A surface crowded with charged side chains and exposed backbone is hard to bind, because every polar group that loses its water needs a new partner. The site on this target, a bacterial phosphomevalonate dehydratase small subunit-like domain-containing protein, posed that problem for a nanobody, with polar loops lying beside strands that offered little hydrophobic surface. All structures and binding outcomes here were computed, and none was measured.

Target sequence: MSDKILIKGRGALGGKAEGRAMVCPESIQGWAGIDDETGEIIEQGHSLEGKSINDAVVILPGSKGSNGWSCHFHATKIKGTHPAAWIFTKVDSRAGVAIAVEDIPAVTDLDQDPFELINTGDWVKVDGDRGIVEVIPHDKK

Starting nanobody, numbered sequentially along its chain: QLQLVESGGGLVQAGGSMRLSCAASRNIDYDTMGWHRQAPGKQRELVAKIYGGNTYYADSVKGRFTISRDNTKNTVYLQMNSLKVEDTAVYYCAAVDSYDLGVYWGQGTQVTVSS

In silico complex, binder last:
Amino acid sequence: MSDKILIKGRGALGGKAEGRAMVCPESIQGWAGIDDETGEIIEQGHSLEGKSINDAVVILPGSKGSNGWSCHFHATKIKGTHPAAWIFTKVDSRAGVAIAVEDIPAVTDLDQDPFELINTGDWVKVDGDRGIVEVIPHDKK
Amino acid sequence: QLQLVESGGGLVQAGGSMRLSCAASRNIDYDTMGWHRQAPGKQRELVAKIYGGNTYYADSVKGRFTISRDNTKNTVYLQMNSLKVEDTAVYYCAAVDSYDLGVYWGQGTQVTVSS
């Protein structure tokens, strides 16, 4: 009997990755929103302020703010503090550029609401080639 | 809360070697563990990171530094070889806590490389 949850979507960038879920229903500000040396969210007032995207599977609705959004996430790639994978509920143009510059697996257009099914701290496996998200509830660890 | 304690710093001649240790207060199997450094007058920078079996190194240390861990001892190591004067810094152990996703820091240990 499996206690895993499977969610199907569309692969936005291929590859496989896994990590701790960071469930981020409010997107993260690009400008002054991330410390690229630690991956910490530094956007003041963000519900996850002080938490790090580094090696997390980050679940979020899309980009936020200005057209330069992707550049700030590219800095995390350069510094090694980027996420393990992206799960976007929708890929807008800025999110699409961020997916490309981070060059990590990404899935979007999920057939179930990830904000209802995934909790921060769950172990999540992402298959960007097949568009599959596998969720292993946190209480197993 | 996760606590981290560094050890192993000190004075070393250029070209020499040194190993830093970071003892964690609990199991770190699923945490991202890393070493940052801060030289006088400079911003703290990520030097090396380990997450599961995956490692990352800053370009300035590739081929010279090796991060590793012993999960049975909840300890992370930084082996620093071929040390240069520019490696002089306070070295900090850091973790991304897998339970709360917060970043936790050790107290730092001084590494001084003399010419």
């Amino acid at each position: 009997m499996s206690d895993k949850i499977l969610i199907k979507g569309r692969g936005a960038l291929g590859g496989k990755a896994e990590g701790r879920a960071m469930v981020c229903p409010e997107s993260i500000q690009g400008w002054a929103g991330i410390d690229d040396e630690t991956g910490e969210i530094i956007e003041q007032g963000h519900s996850l302020e002080g938490k790090s995207i580094n090696d997390a599977v980050v679940i979020l609705p899309g980009s936020k703010g200005s057209n330069g959004w992707s550049c700030h996430f590219h800095a995390t790639k350069i510094k090694g503090t980027h996420p393990a994978a992206w799960i976007f509920t929708k890929v807008d143009s800025r999110a699409g550029v961020a997916i490309a510059v981070e060059d990590i697996p990404a899935v979007t257009d999920l057939d179930q609401d990830p904000f209802e099914l995934i909790n921060t701290g769950d172990w999540v496996k992402v298959d960007g080639d097949r568009g599959i998200v596998e969720v292993i509830p946190h209480d197993k660890k | 809360q996760l606590q981290l304690v560094e050890s192993g710093g000190g004075l070393v001649q250029a070209g020499g070697s040194m190993r830093l240790s970071c003892a964690a207060s609990r199991n770190i199997d699923y945490d991202t563990m890393g070493w940052h450094r801060q030289a006088p007058g400079k911003q703290r920078e990520l030097v090396a990171k380990i997450y599961g079996g995956n490692t990352y190194y800053a370009d300035s240390v590739k081929g010279r530094f090796t991060i590793s861990r012993d999960n049975t001892k909840n300890t992370v190591y930084l082996q620093m070889n071929s040390l240069k004067v520019e490696d002089t810094a306070v070295y900090y152990c850091a973790a991304v806590d897998s339970y709360d996703l917060g970043v936790y820091w050790g107290q730092g240990t001084q590494v001084t490389v003399s010419s």

## Design 1: Y56E

Y56E, in CDR2, ranked far worse than the starting design. Binder Tyr56 had rested against target Lys79 and Gly80 and hydrogen-bonded to the Lys79 backbone. With glutamate, no reliable complex was predicted, suggesting that a negative charge near the lysine could not replace the ring and its hydroxyl.

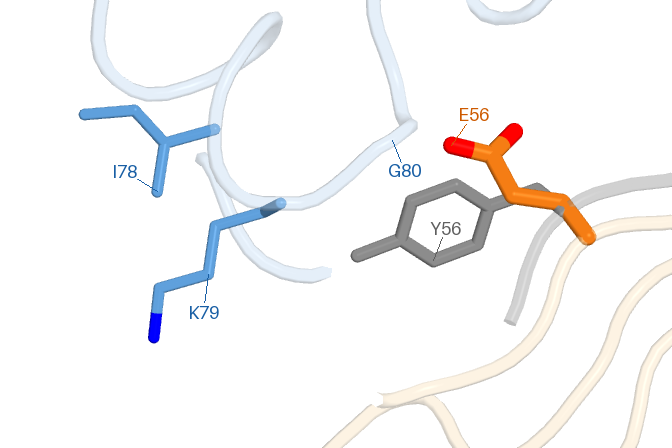
Y56E near target Ile78, Lys79 and Gly80, with the old side chain gray, the new one orange and target residues blue. The close-ups each come from a single predicted structure, whose polar contacts are dashed; the text goes by what most predictions agree on, which may be fewer bonds.

## Design 2: T32N

The CDR1 edit T32N reduced predicted binding. Asparagine kept the hydrogen bond to target Asp55, but binder Tyr30, Ser98 and Leu101 lost contact with target Trp123, Arg20 and Thr120, respectively. The longer side chain may have shifted the binder to preserve that bond.

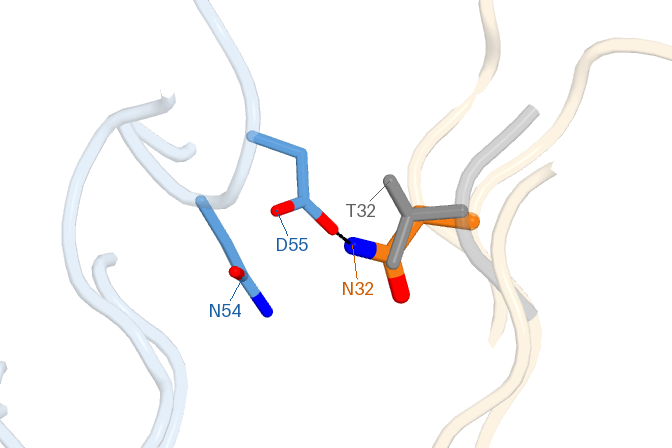
T32N beside target Asn54 and Asp55.

## Design 3: S98D

S98D, in CDR3, was predicted to be strongly deleterious. The serine had lain against target Arg20. Although aspartate could in principle pair with arginine, the binder could no longer be placed reliably, perhaps because the carboxylate fitted poorly.

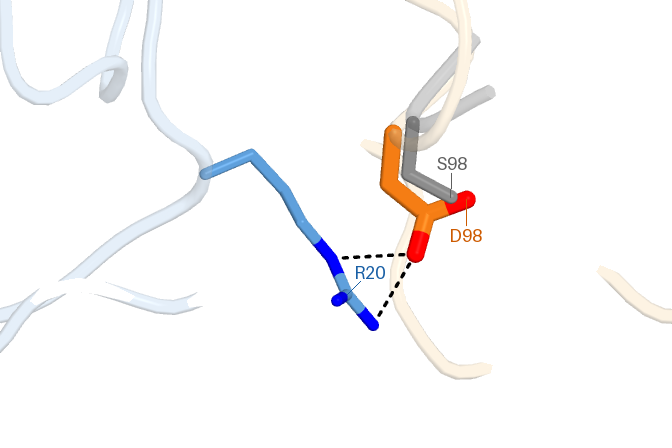
S98D beside target Arg20.

## Design 4: Y30F/K49V/L101Q

Y30F/K49V/L101Q, one edit in each CDR, gave a much poorer predicted binder. Binder Tyr30 had contacted target Arg20, Trp123 and Lys141, and binder Leu101 had covered target Met22, Lys51 and Thr120. Binder Lys49 had formed a salt bridge with target Asp55 and a hydrogen bond to the Gly80 backbone, neither possible for a valine side chain. No dependable complex emerged, and the edits' effects could not be separated.

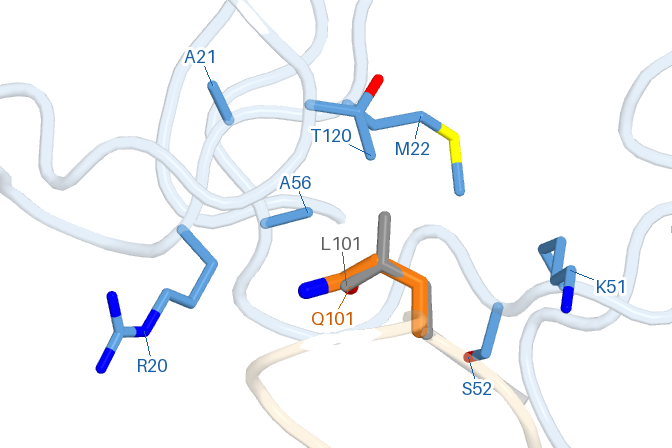
L101Q laid onto the earlier pose, near target Met22, Lys51, Ser52 and Thr120.

## Design 5: Y51R/D100W/G102Y

Y51R/D100W/G102Y, spanning CDR2 and CDR3, ranked far worse. Binder Tyr51 had leaned on target Asp55, the binder's Asp100 backbone had bonded to target Lys51, and binder Gly102 had grazed target Gly50 and Lys51. The altered bulk or charge may have been responsible, but the variant's placement was too uncertain to tell.

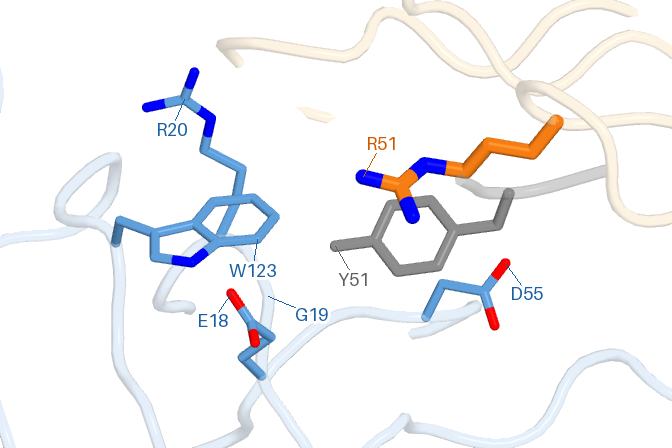
Y51R near target Glu18, Arg20, Asp55 and Trp123.

## Design 6: Y51F

Y51F, in CDR2, improved predicted binding and became the running best. The ring still lay against target Asp55, while binder Tyr30 lost contact with target Lys141. These contacts did not explain the gain. Possibly the hydroxyl had been costly to strip of water.

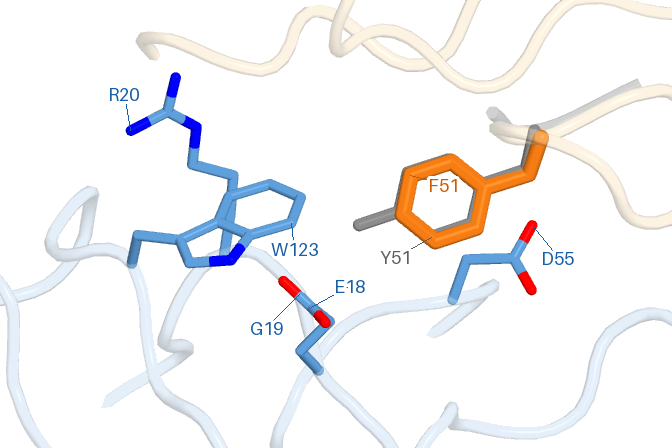
Y51F near target Glu18, Arg20, Asp55 and Trp123.

## Design 7: Y30R/K49I/D100K

With Y30R/K49I/D100K, across all three CDRs, the nanobody was predicted to bind much more weakly than the running best. No credible arrangement was found. The edits removed the binder ring next to target Trp123, put a positive charge near target Lys51 and eliminated the salt bridge to target Asp55. Both designs lacking binder Lys49 had now fared badly, although neither isolated it.

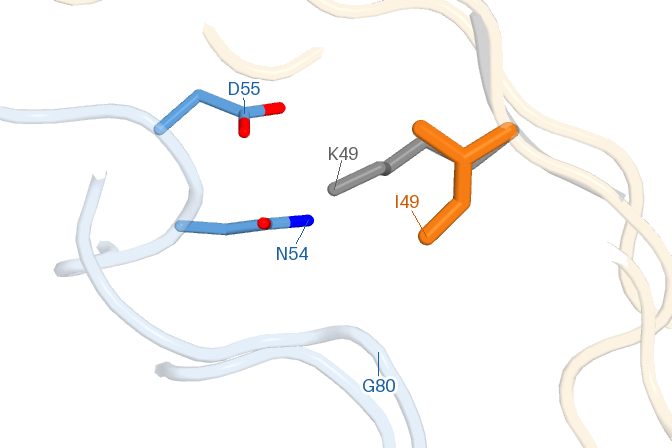
K49I laid onto the earlier pose, near target Asn54, Asp55 and Gly80.

## Design 8: V103Y

The CDR3 edit V103Y ranked worse. Tyrosine kept valine's contact with target Glu40 and also reached Thr38, but the binder's framework His36 lost its hydrogen bond to the target Glu37 backbone. In this setting, accommodating the ring apparently cost more than it returned.

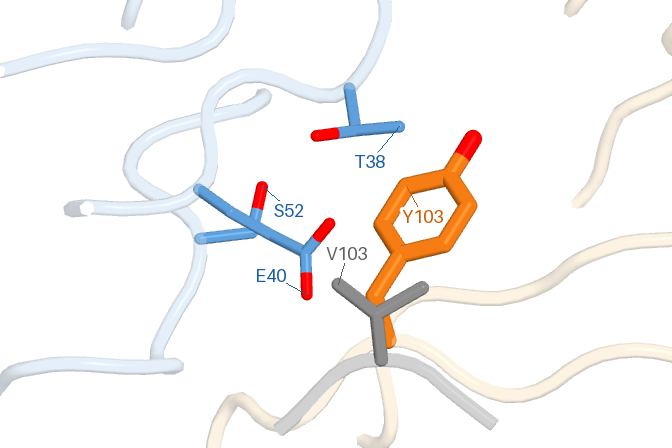
V103Y near target Thr38, Glu40 and Ser52.

## Design 9: G53D

G53D, in CDR2, was predicted to be neutral. Neither glycine nor aspartate made lasting contact with the target, so the new charge probably stayed in water. The running best still carried Y51F alone.

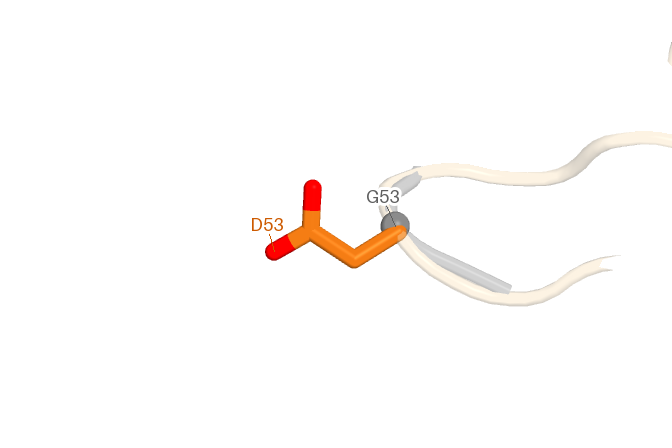
G53D, with no target residue close enough to draw.

## Design 10: Y30E/F51K/G102W

Y30E/F51K/G102W, one edit per CDR, greatly reduced predicted binding. The nanobody sat differently on the target. Binder position 30 left target Trp123, and binder Lys51 only brushed target Asp55 and Trp123. Binder Trp102 contacted target Gly80 and bonded to its backbone, whereas the glycine had lain by target Gly50 and Lys51. Losing two rings and adding one elsewhere may have driven the move.

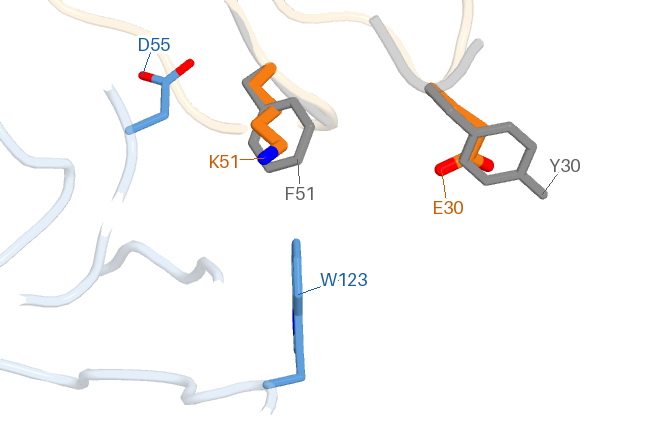
F51K and Y30E near target Asp55 and Trp123, with the old binder laid onto the new pose.

## Design 11: T32S/G102L/V103Y

T32S/G102L/V103Y, in CDR1 and CDR3, was predicted to be beneficial, and all three edits joined the running best. Binder Ser32 kept the hydrogen bond to target Asp55 and nestled against it, while binder Leu102 lay along target Lys51. Binder Tyr103 contacted target Thr38, Glu40 and Ser52, and hydrogen-bonded to Asn54 and the Thr38 backbone.

The binder's framework His36 and Leu46 lost their bonds to target Glu37, and binder Trp105 left target Thr38. Since V103Y alone had ranked worse, its companions either helped seat the tyrosine or outweighed its cost.

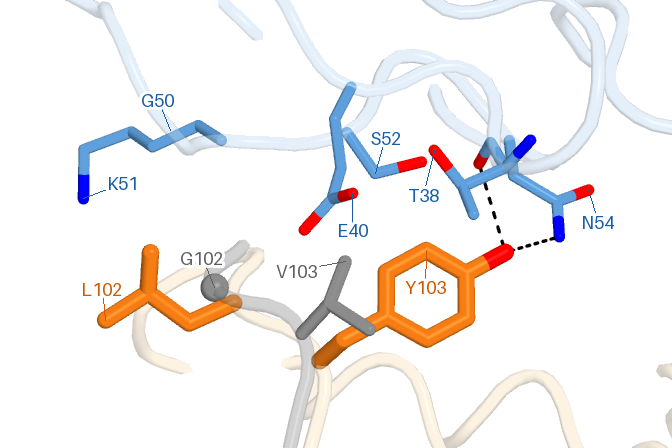
V103Y and G102L near target Thr38, Glu40, Lys51, Ser52 and Asn54.

## Design 12: L101Q

L101Q, in CDR3, left predicted binding essentially unchanged and was not kept. The backbone bond to target Ser52 survived. Leucine's contacts with target Met22 and Lys51 gave way to contact with Ala56 and hydrogen bonds to the Ser52 and Asn54 backbone. Binder Ser98 gained a bond to target Arg20, while binder Val96 left target Ser52. Polar gains seemed to balance the lost packing.

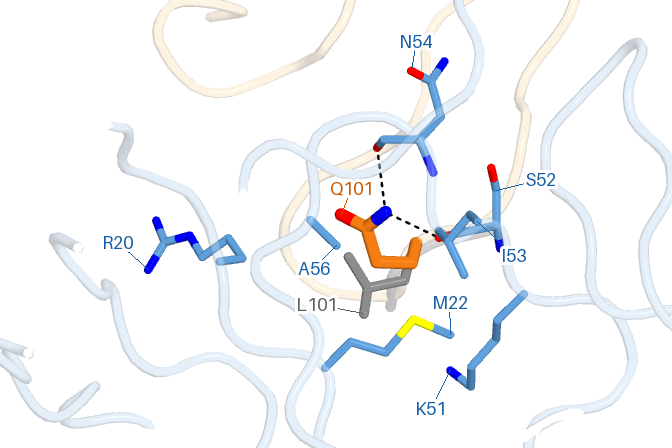
L101Q near target Met22, Lys51, Ser52, Asn54 and Ala56.

## Design 13: F51L/L102T/Y103F

F51L/L102T/Y103F, in CDR2 and CDR3, produced a far poorer predicted binder. Binder Leu51 reached target Asp55 but not Trp123, which the phenylalanine had also touched in the running best. Binder Thr102 only skimmed target Lys51, and binder Tyr56 lost its packing against target Lys79. Lacking the hydroxyl, binder Phe103 lost the bonds to target Thr38 and Asn54, though its backbone bonded to Glu40. Any of these losses could have contributed.

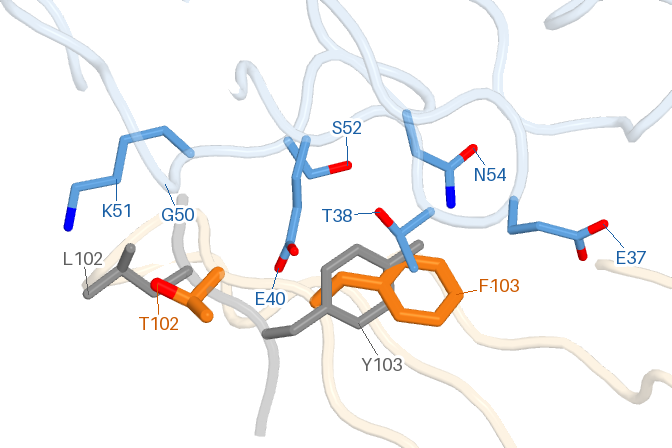
Y103F and L102T near target Thr38, Glu40, Lys51 and Asn54.

## Design 14: L102Q

The CDR3 edit L102Q ranked about level with the running best, which kept its leucine. Glutamine made only glancing contact with target Gly50 and Lys51, suggesting that leucine's closer fit against that lysine contributed little.

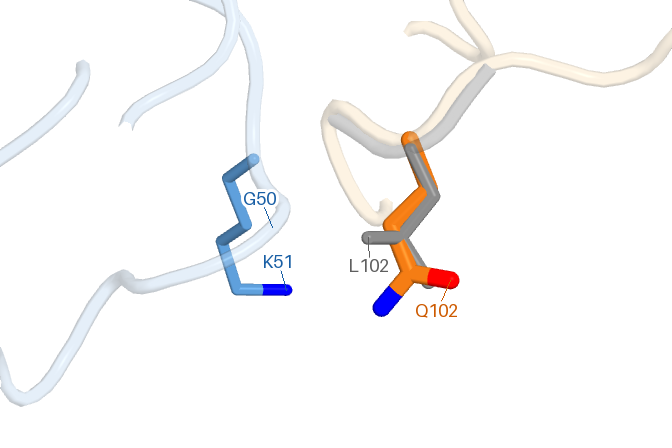
L102Q beside target Gly50 and Lys51.

## Design 15: G52L

With G52L, in CDR2, the nanobody was predicted to bind more tightly, and the edit was carried forward. Glycine had made no consistent contact, whereas leucine reached target Glu18 and Trp123 on the strands. Binder Val96 also gained contact with target Asn54. The benefit could have come from covering more surface or from restraining a flexible loop.

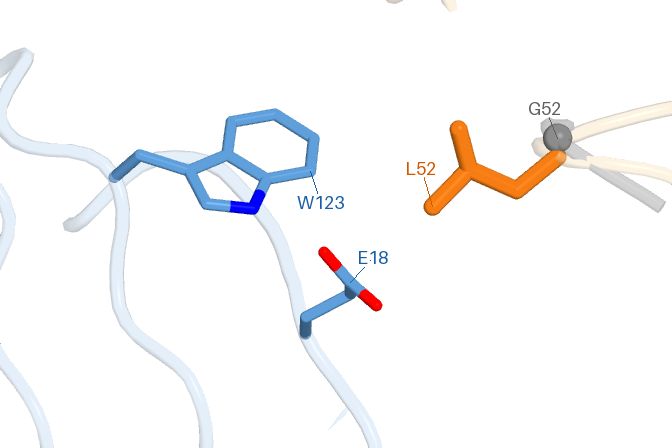
G52L beside target Glu18 and Trp123.

## Design 16: L52N

L52N, at the same CDR2 position, was predicted to be neutral, so leucine stayed. Asparagine only grazed target Glu18 and left Trp123, and binder Val96 lost contact with target Asn54. The previous gain therefore may have owed more to replacing glycine than to hydrophobic packing.

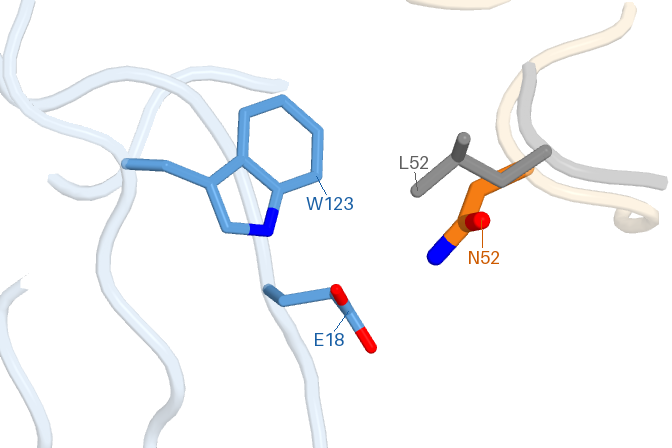
L52N beside target Glu18 and Trp123.

## Design 17: Y30E/D100W/L102N

Y30E/D100W/L102N, in CDR1 and CDR3, ranked worse. Binder Glu30 stayed against target Trp123 and added a salt bridge to Arg20. Binder Trp100 kept the backbone bond to target Lys51, and binder Asn102 traded packing against that lysine for a hydrogen bond. The contacts did not account for the decline, though exposed polar pairs often fail to repay their lost hydration.

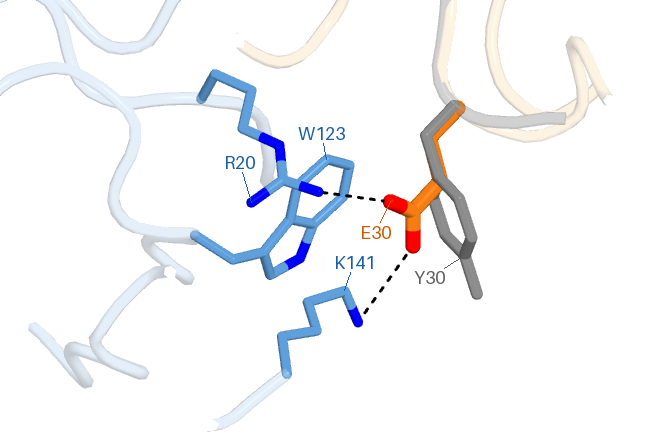
Y30E near target Arg20, Trp123 and Lys141.

## The final design

Design 15, carrying T32S/Y51F/G52L/G102L/V103Y, was the overall best. It ranked far better than the start, and its interface was predicted with confidence.

Final sequence: QLQLVESGGGLVQAGGSMRLSCAASRNIDYDSMGWHRQAPGKQRELVAKIFLGNTYYADSVKGRFTISRDNTKNTVYLQMNSLKVEDTAVYYCAAVDSYDLLYYWGQGTQVTVSS

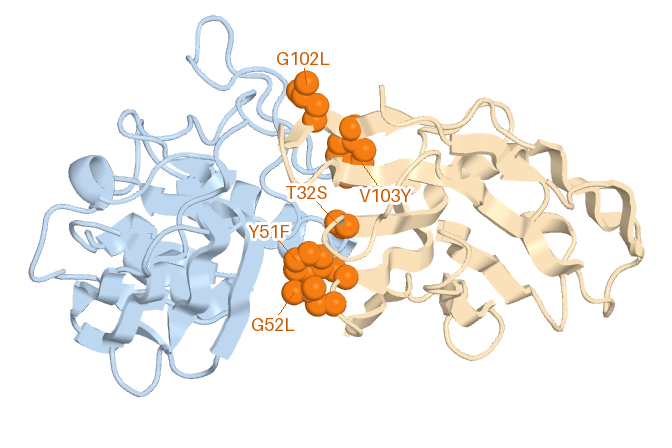
The whole final complex, with the target pale blue, the binder pale orange and side chains that differ from the start as orange spheres.

## What this target wants

The predictions favored surrounding target Asp55 with a small hydroxyl side chain at binder position 32, lysine at 49 and phenylalanine at 51, whose ring also met target Trp123. They favored binder Tyr56 against the target's Ile78 to Gly80 stretch, and leucine or asparagine over glycine at binder position 52.

In CDR3, they favored binder Ser98 beside target Arg20, and backbone hydrogen bonds from binder positions 100 and 101 to target Lys51 and Ser52. Leucine and glutamine served about equally at binder position 101 or 102. Binder Tyr103, bridging target Thr38 and Asn54, was favored when it arrived with T32S/G102L, but not alone.

The predictions argued against glutamate at binder position 56, aspartate at 98 and asparagine at 32. Less certainly, because those edits came in groups, they also argued against replacing binder Tyr30, Lys49 or Asp100, or giving up the ring at position 51.